Interviewer: The target is NAD(P)H-dependent oxidoreductase subunit E from the Terrabacteria group, with this sequence: MANHKEPTDKDILDAIENQPKISKITVLSSLLAISNKFHYIPKKAVEIVAKYNDKTVNDVWGVASFYTNFRFTPPGDITLDICWGPTCHILGSQKILKEVHGLLGINQEGETKDGKVTLRYSTCLGACSQGPVFAIDHKLFGKASLSKIKEKISDI

The starting binder is: NLTEEYVRRSREMIRALRRNDSERKIERLARIANNLFERLANYLIRAIRERSGDRRELRREMQMFAQTIQANDRAREAYKRRRAAARQ

Predicted structure:
Amino acid sequence: MANHKEPTDKDILDAIENQPKISKITVLSSLLAISNKFHYIPKKAVEIVAKYNDKTVNDVWGVASFYTNFRFTPPGDITLDICWGPTCHILGSQKILKEVHGLLGINQEGETKDGKVTLRYSTCLGACSQGPVFAIDHKLFGKASLSKIKEKISDI
Amino acid sequence: NLTEEYVRRSREMIRALRRNDSERKIERLARIANNLFERLANYLIRAIRERSGDRRELRREMQMFAQTIQANDRAREAYKRRRAAARQ
Repeated sequence: MANHKEPTDKDILDAIENQPKISKITVLSSLLAISNKFHYIPKKAVEIVAKYNDKTVNDVWGVASFYTNFRFTPPGDITLDICWGPTCHILGSQKILKEVHGLLGINQEGETKDGKVTLRYSTCLGACSQGPVFAIDHKLFGKASLSKIKEKISDI
Repeated sequence: NLTEEYVRRSREMIRALRRNDSERKIERLARIANNLFERLANYLIRAIRERSGDRRELRREMQMFAQTIQANDRAREAYKRRRAAARQ
């Protein structure tokens, strides 16, 4: 994460305040706005959301941790998804994932040491007939191979 | 239940936004949905704090709530953009 710049307090407040003002802003809607803008929940955002919504830090953290779709660490510059669904597994995604681990220097889901790539495993990306499937920032590619994945990552 | 009613009323508002219904109708639907929104938000905070109820069901309700918030936000933004373009 060497090049990551943390959002400032102002950046976080702006995200909360830019929500559509239909009625009252809430804890969950504020966390969603922050996550949508920064792609994770900075730890200092919990205190800011608590103050803005007149709730305790514990209330905010309870909501943030209970909703399973939030990240609390910065994502990499790109996100690489490898399909691990049954059809793609049959078509060879296991071998591809092993090769990708070697390429990225990590052995599990997460960020590479240089912070450039987030590796995720997906159960189905919706294109299994073209498997093995992978995605770069949610753009799908079929017929996965190490060379094709390496090529797509290098273009970034 | 409260979650299902919020989802239903939010879908009515989203349809009205997409059809470019009158501002008066959209405002009325939004007030109904916003009342449910506030009640559901407070209910979920309390339920999590008190560890009450079925945790699996509460997680499903939270997911439905979050998804519906984002759908409403997208529909509202698209409507606002269409209205701004029409005034030019």

Designer: The structures and binding effects that follow may be plausible, but all are computed rather than measured.

Interviewer: What does K80F, in the binder's third helix, do?

Designer: It ranks lower than the start, which remains the current lead. Binder K80 has no lasting contact with the target, yet with phenylalanine there the binder cannot be placed reliably. The contacts don't explain the drop.

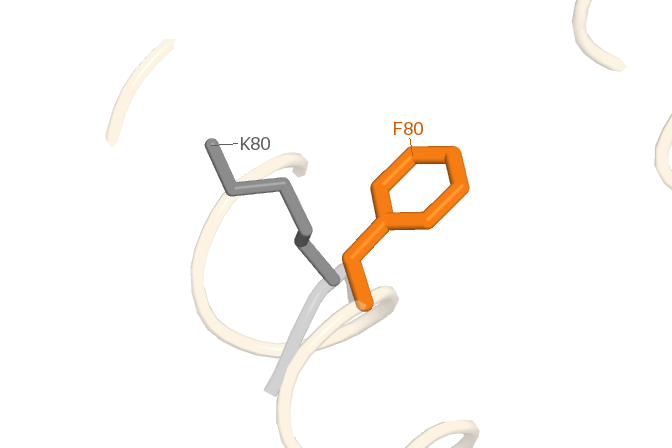
K80F is overlaid on the earlier pose, with the old side chain gray and the new one orange; target residues, blue in close-ups, are too distant to appear here. Here and below, any dashes link polar atoms that lie close in one sampled model; the text goes by what most predictions agree on, which may be fewer bonds.

Interviewer: What about F37L+E77R, in the second and third helices?

Designer: That mutant ranks far higher and becomes the current lead. Binder F37 rests against target T26, while the smaller leucine meets both K24 and T26. Binder E77 only grazes target P20, whereas arginine lies against that proline and hydrogen-bonds to the backbone of target N18. Binder I45 also picks up target K55. Both replacements plausibly improve the fit to this target loop, but they arrive together, so neither can take the credit alone.

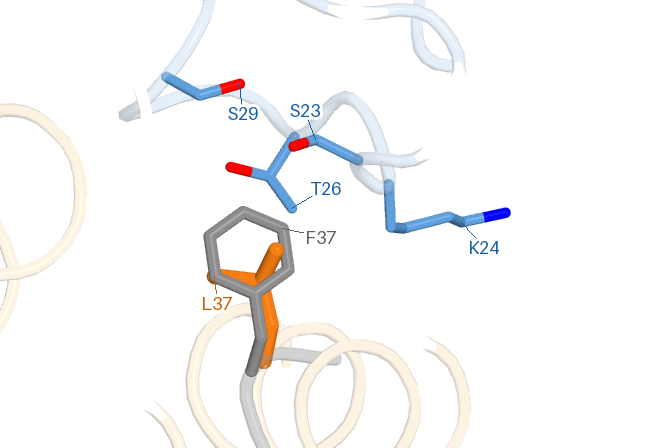
F37L is shown with target S23, K24, T26 and S29.

Interviewer: How does R77K compare with that design?

Designer: It ranks far lower, so arginine stays. Lysine holds on to neither target N18 nor P20. The pose also shifts, separating binder L37 from target K24 and binder F65 from target L28. Positive charge alone is apparently not enough, and I infer that arginine's reach and its broad hydrogen-bonding tip matter here.

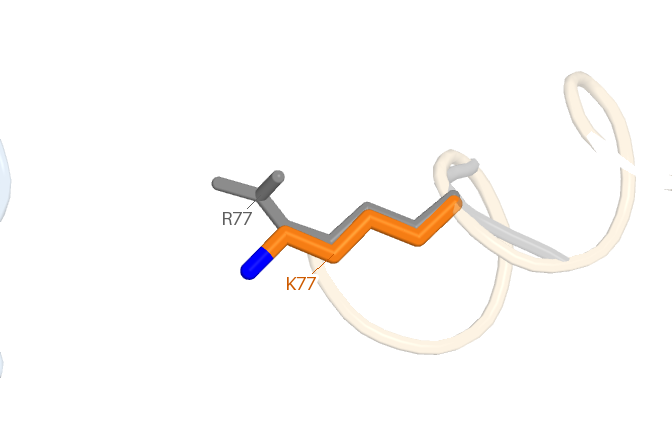
R77K is shown with the old binder overlaid on the new pose and no target residue near enough to draw.

Interviewer: And R59L, early in the binder's third helix?

Designer: This falls far below the current lead. Binder R59 lies against target F66 and hydrogen-bonds to its backbone, while the mutant has no dependable predicted pose. Leucine might seem a good neighbour for an aromatic ring, but its side chain cannot donate a hydrogen bond. The position may need a long side chain with a charged end.

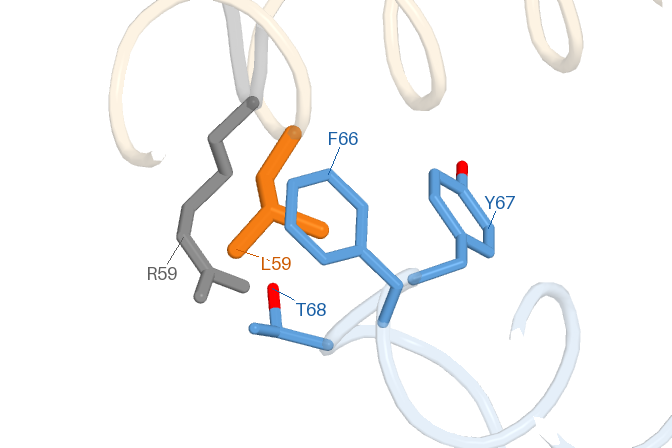
R59L is overlaid on the earlier pose beside target F66, Y67 and T68.

Interviewer: What happens with A30K+I48L, both in the second helix?

Designer: The pair ranks much lower. In the current lead, binder A30 just brushes target I22, and binder I48 sits against a target helix at G62, V63 and F66. The mutant's placement is too uncertain to read new contacts. Lysine could crowd the loop, or leucine's different branching could spoil the fit to the helix, but the two effects can't be separated.

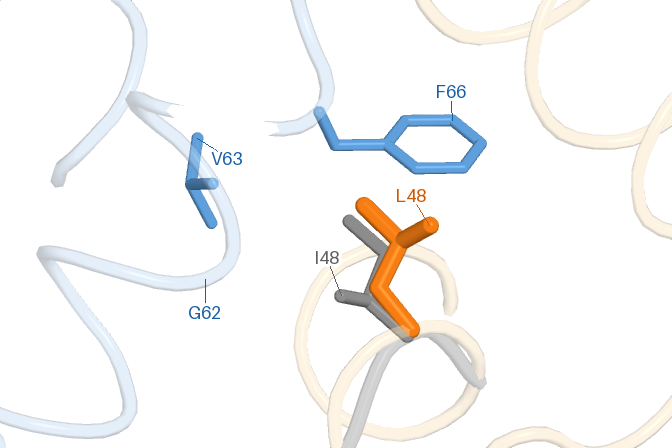
I48L is overlaid on the earlier pose with target G62, V63 and F66.

Interviewer: Where does I45W+R59I land?

Designer: Far lower than the current lead, and without a trustworthy pose. Binder I45, in the second helix, normally touches target K55 and D59, and tryptophan may be too bulky there. Isoleucine at binder position 59 gives up the hydrogen-bond donor facing target F66, as leucine does. Either replacement could be responsible.

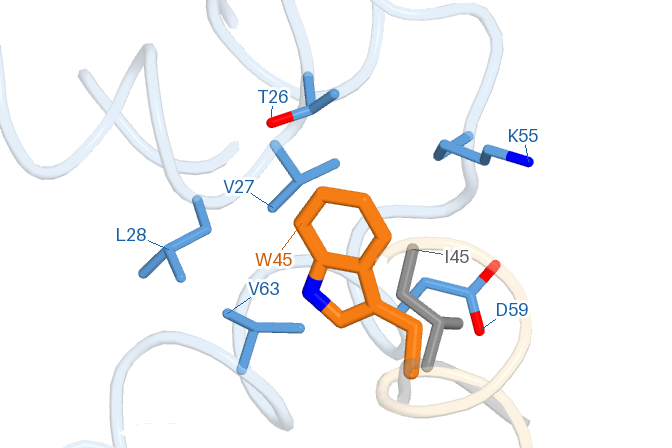
I45W is overlaid on the earlier pose among target T26, V27, L28, K55, D59 and V63.

Interviewer: How about I45V+D73F?

Designer: It also ranks much lower. The shorter valine keeps target D59 but loses K55. In the third helix, binder D73 touches target P20, and phenylalanine extends that contact to target Q19 and A33. Meanwhile, binder R77 loses both its hydrogen bond to target N18 and its contact with P20. The ring may be displacing a valuable neighbour, although valine could contribute to the loss as well.

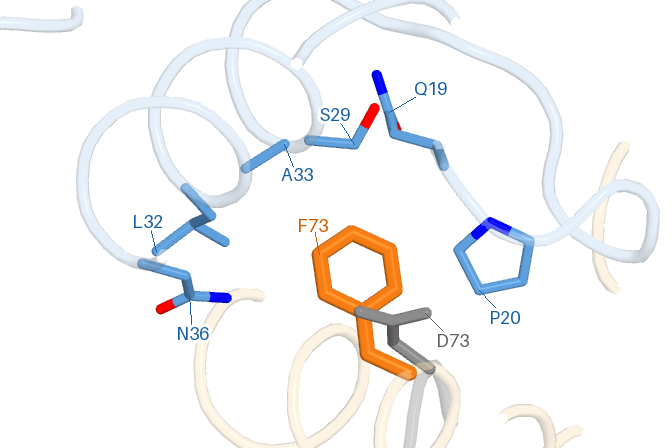
D73F is shown with target Q19, P20, S29, L32, A33 and N36.

Interviewer: What does N72Y do in the third helix?

Designer: It drops the design far down the ranking. Binder N72 makes only glancing contact with target S23, and with tyrosine the prediction doesn't settle on a convincing complex. There is little contact to lose, so perhaps the large ring lacks room beside the target loop.

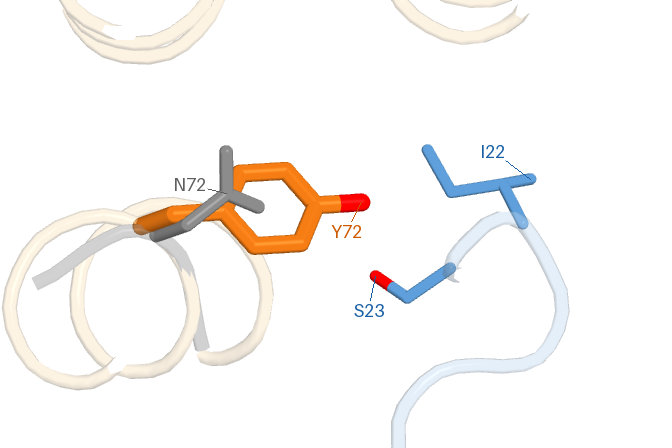
N72Y is overlaid on the earlier pose near target I22 and S23.

Interviewer: And R49A+Q63F?

Designer: That mutant ranks far lower, so the current lead still carries only F37L+E77R. Binder R49, in the second helix, forms a salt bridge with target D59, which alanine cannot make. Binder Q63, in the third, skims target Y67 and N69. Removing the charge pair is a reasonable suspect, but the new pose is uncertain and phenylalanine may share the blame.

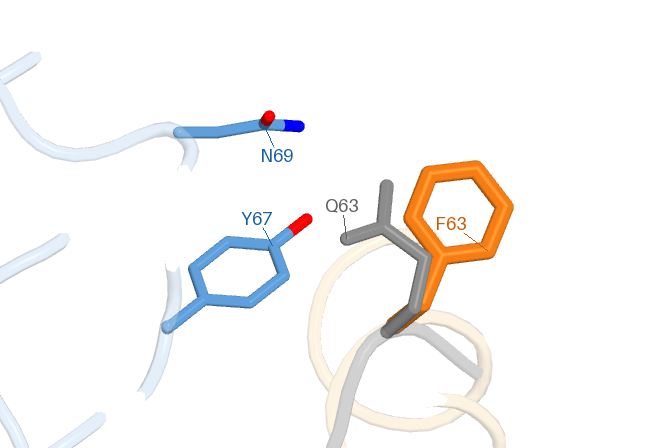
Q63F is shown with target Y67 and N69.

Interviewer: What comes of A41D, in the second helix?

Designer: It ranks higher and takes over as the current lead. Alanine simply rests against target T26. Aspartate touches target T26 and V27, hydrogen-bonds to T26, and also bonds to the backbone of V27 and L28. Putting a charge into an interface costs favourable interactions with water, but here the threonine and the backbone NH groups probably repay that cost by supplying donors to the carboxylate.

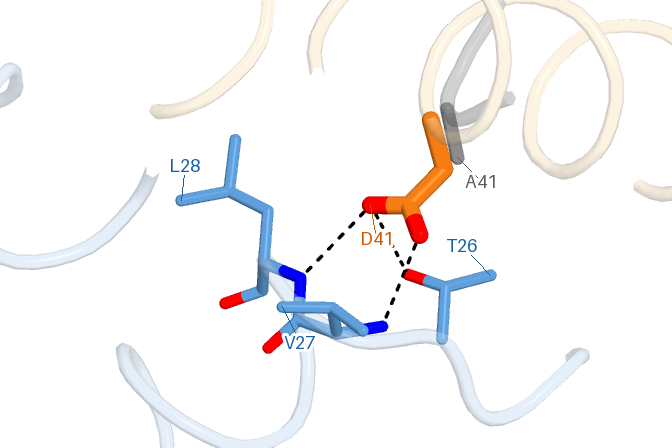
A41D is shown with target T26, V27 and L28.

Interviewer: On that background, how does R59K fare?

Designer: It ranks about level, and arginine is retained. In the current lead, binder R59 leans on target F66. Lysine does too, and hydrogen-bonds to that residue's backbone. Taken with the leucine and isoleucine mutants, this suggests that either long, positive side chain suits the position, unlike binder position 77.

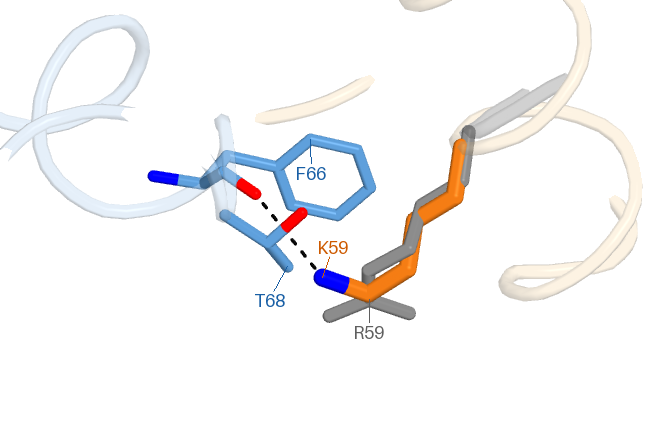
R59K is shown with target F66 and T68.

Interviewer: And N42D, in the second helix?

Designer: The ranking hardly moves, so asparagine stays. Binder N42 hydrogen-bonds to target K55, and aspartate turns that into a salt bridge. Either polar partner seems adequate, perhaps because water competes for the charges and offsets the added attraction.

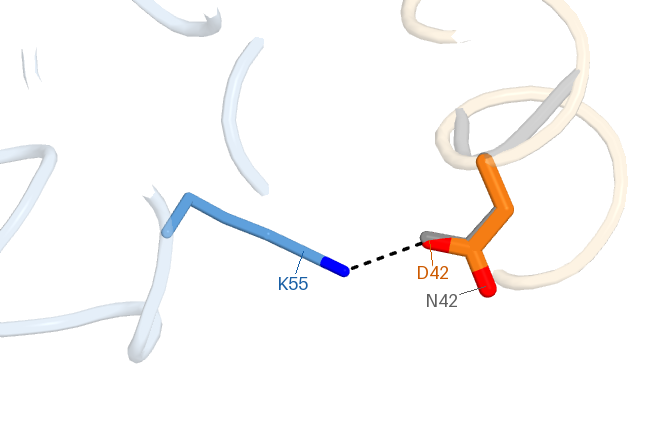
N42D is shown with target K55.

Interviewer: What about D41L+N42M?

Designer: Together they rank far below the current lead and are not kept. Neither hydrophobic side chain can reproduce the hydrogen bonds from binder D41 to target T26, V27 and L28, or from binder N42 to target K55. No reliable arrangement emerges for the mutant. It probably leaves polar target groups without partners, though each replacement's share is unknown.

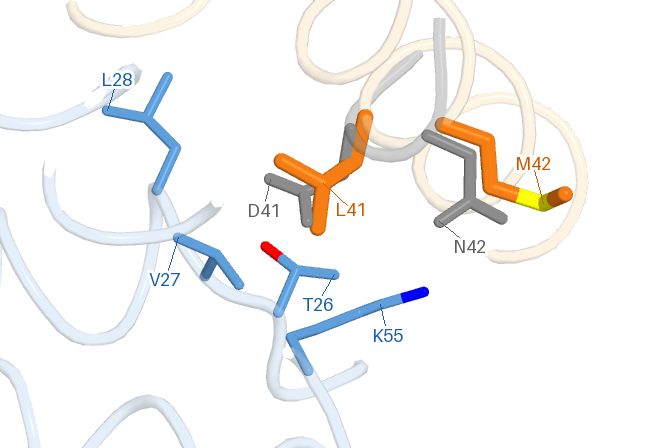
D41L+N42M is overlaid on the earlier pose with target T26, V27, L28 and K55.

Interviewer: How does L58Y+Q70E, in the third helix, turn out?

Designer: It ranks lower, leaving the current lead in place. Tyrosine touches target F66 just as leucine does. Glutamate, like glutamine, lies against target L32 and hydrogen-bonds to N36. The mutant adds bulk and a negative charge, but its partners are unchanged, so the contacts don't account for the result.

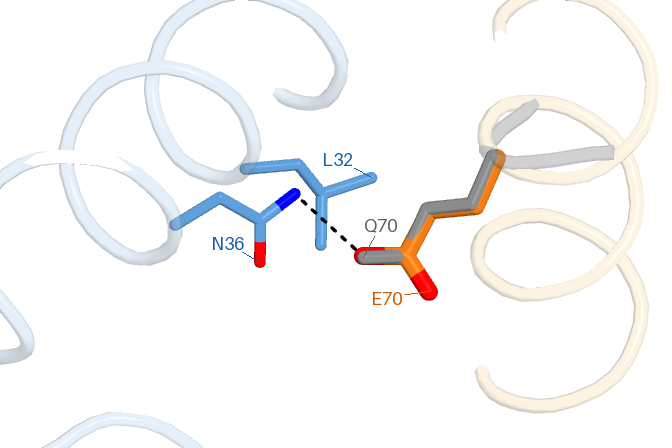
Q70E is shown with target L32 and N36.

Interviewer: And R76I, in the same helix?

Designer: This one ranks higher and becomes the current lead. Binder R76 lies along target P20, I22 and S23, hydrogen-bonding to S23 and the backbone of I22. Isoleucine gives up those bonds and touches only P20 and I22. My inference is that a compact hydrophobic side chain suits those nonpolar residues, and costs less to hold in place than a flexible, charged one.

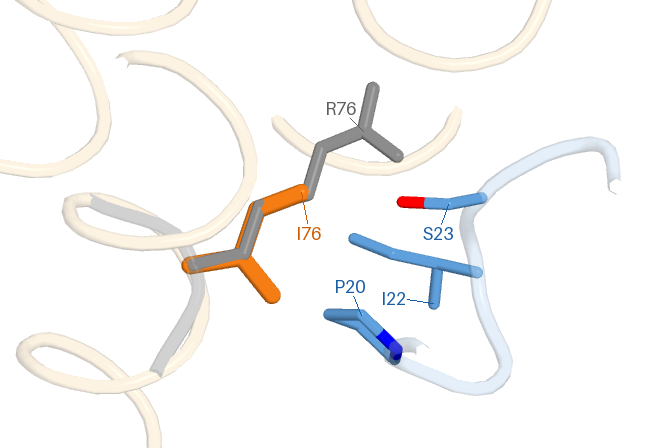
R76I is shown with target P20, I22 and S23, with the old binder overlaid on the new pose.

Interviewer: Which design is best overall?

Designer: The one carrying F37L+A41D+R76I+E77R. It ranks far higher than the start, and its interface is predicted with confidence. Its sequence is: NLTEEYVRRSREMIRALRRNDSERKIERLARIANNLLERLDNYLIRAIRERSGDRRELRREMQMFAQTIQANDRAIRAYKRRRAAARQ

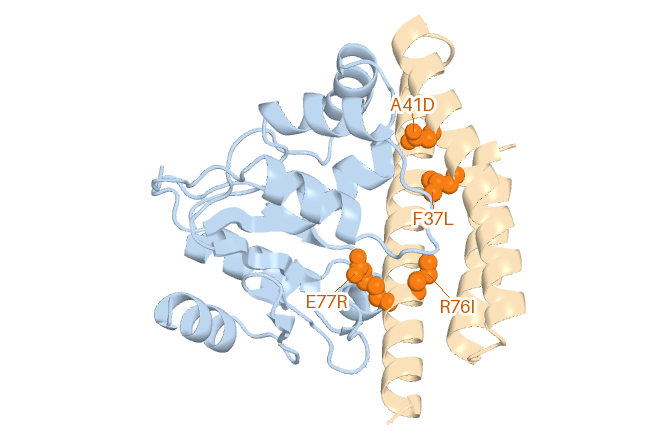
The final complex shows the target in pale blue and the binder in pale orange, with side chains that differ from the start as orange spheres.

Interviewer: So what does this target want from a binder?

Designer: The predictions favor two helices that combine hydrophobic packing with hydrogen bonds to the target's backbone. Along the target stretch from N18 to L28, they favor aspartate at binder position 41, arginine at 77 and isoleucine at 76. Binder L37 fits there too, though its effect is never isolated, and binder N34 bonds to the backbone of target I22 and K24.

Binder I45, I48, L58, M62, F65, A66 and I69 cover the nonpolar surface formed by target V27, L28, L32, V63, F66 and Y67. Around it, the favored design keeps binder R49 opposite target D59 and binder Q70 opposite target N36. Binder position 42 accepts asparagine or aspartate, and 59 accepts arginine or lysine.

The predictions disfavor lysine at binder position 77, leucine at 59, tyrosine at 72 and phenylalanine at 80. Paired replacements warn, less specifically, against reshaping 45 or 48, putting a ring at 73, removing the salt bridge at 49, or making 41 and 42 hydrophobic. Overall, they favor side chains matched to the local shape and chemistry over those that merely touch more of the target.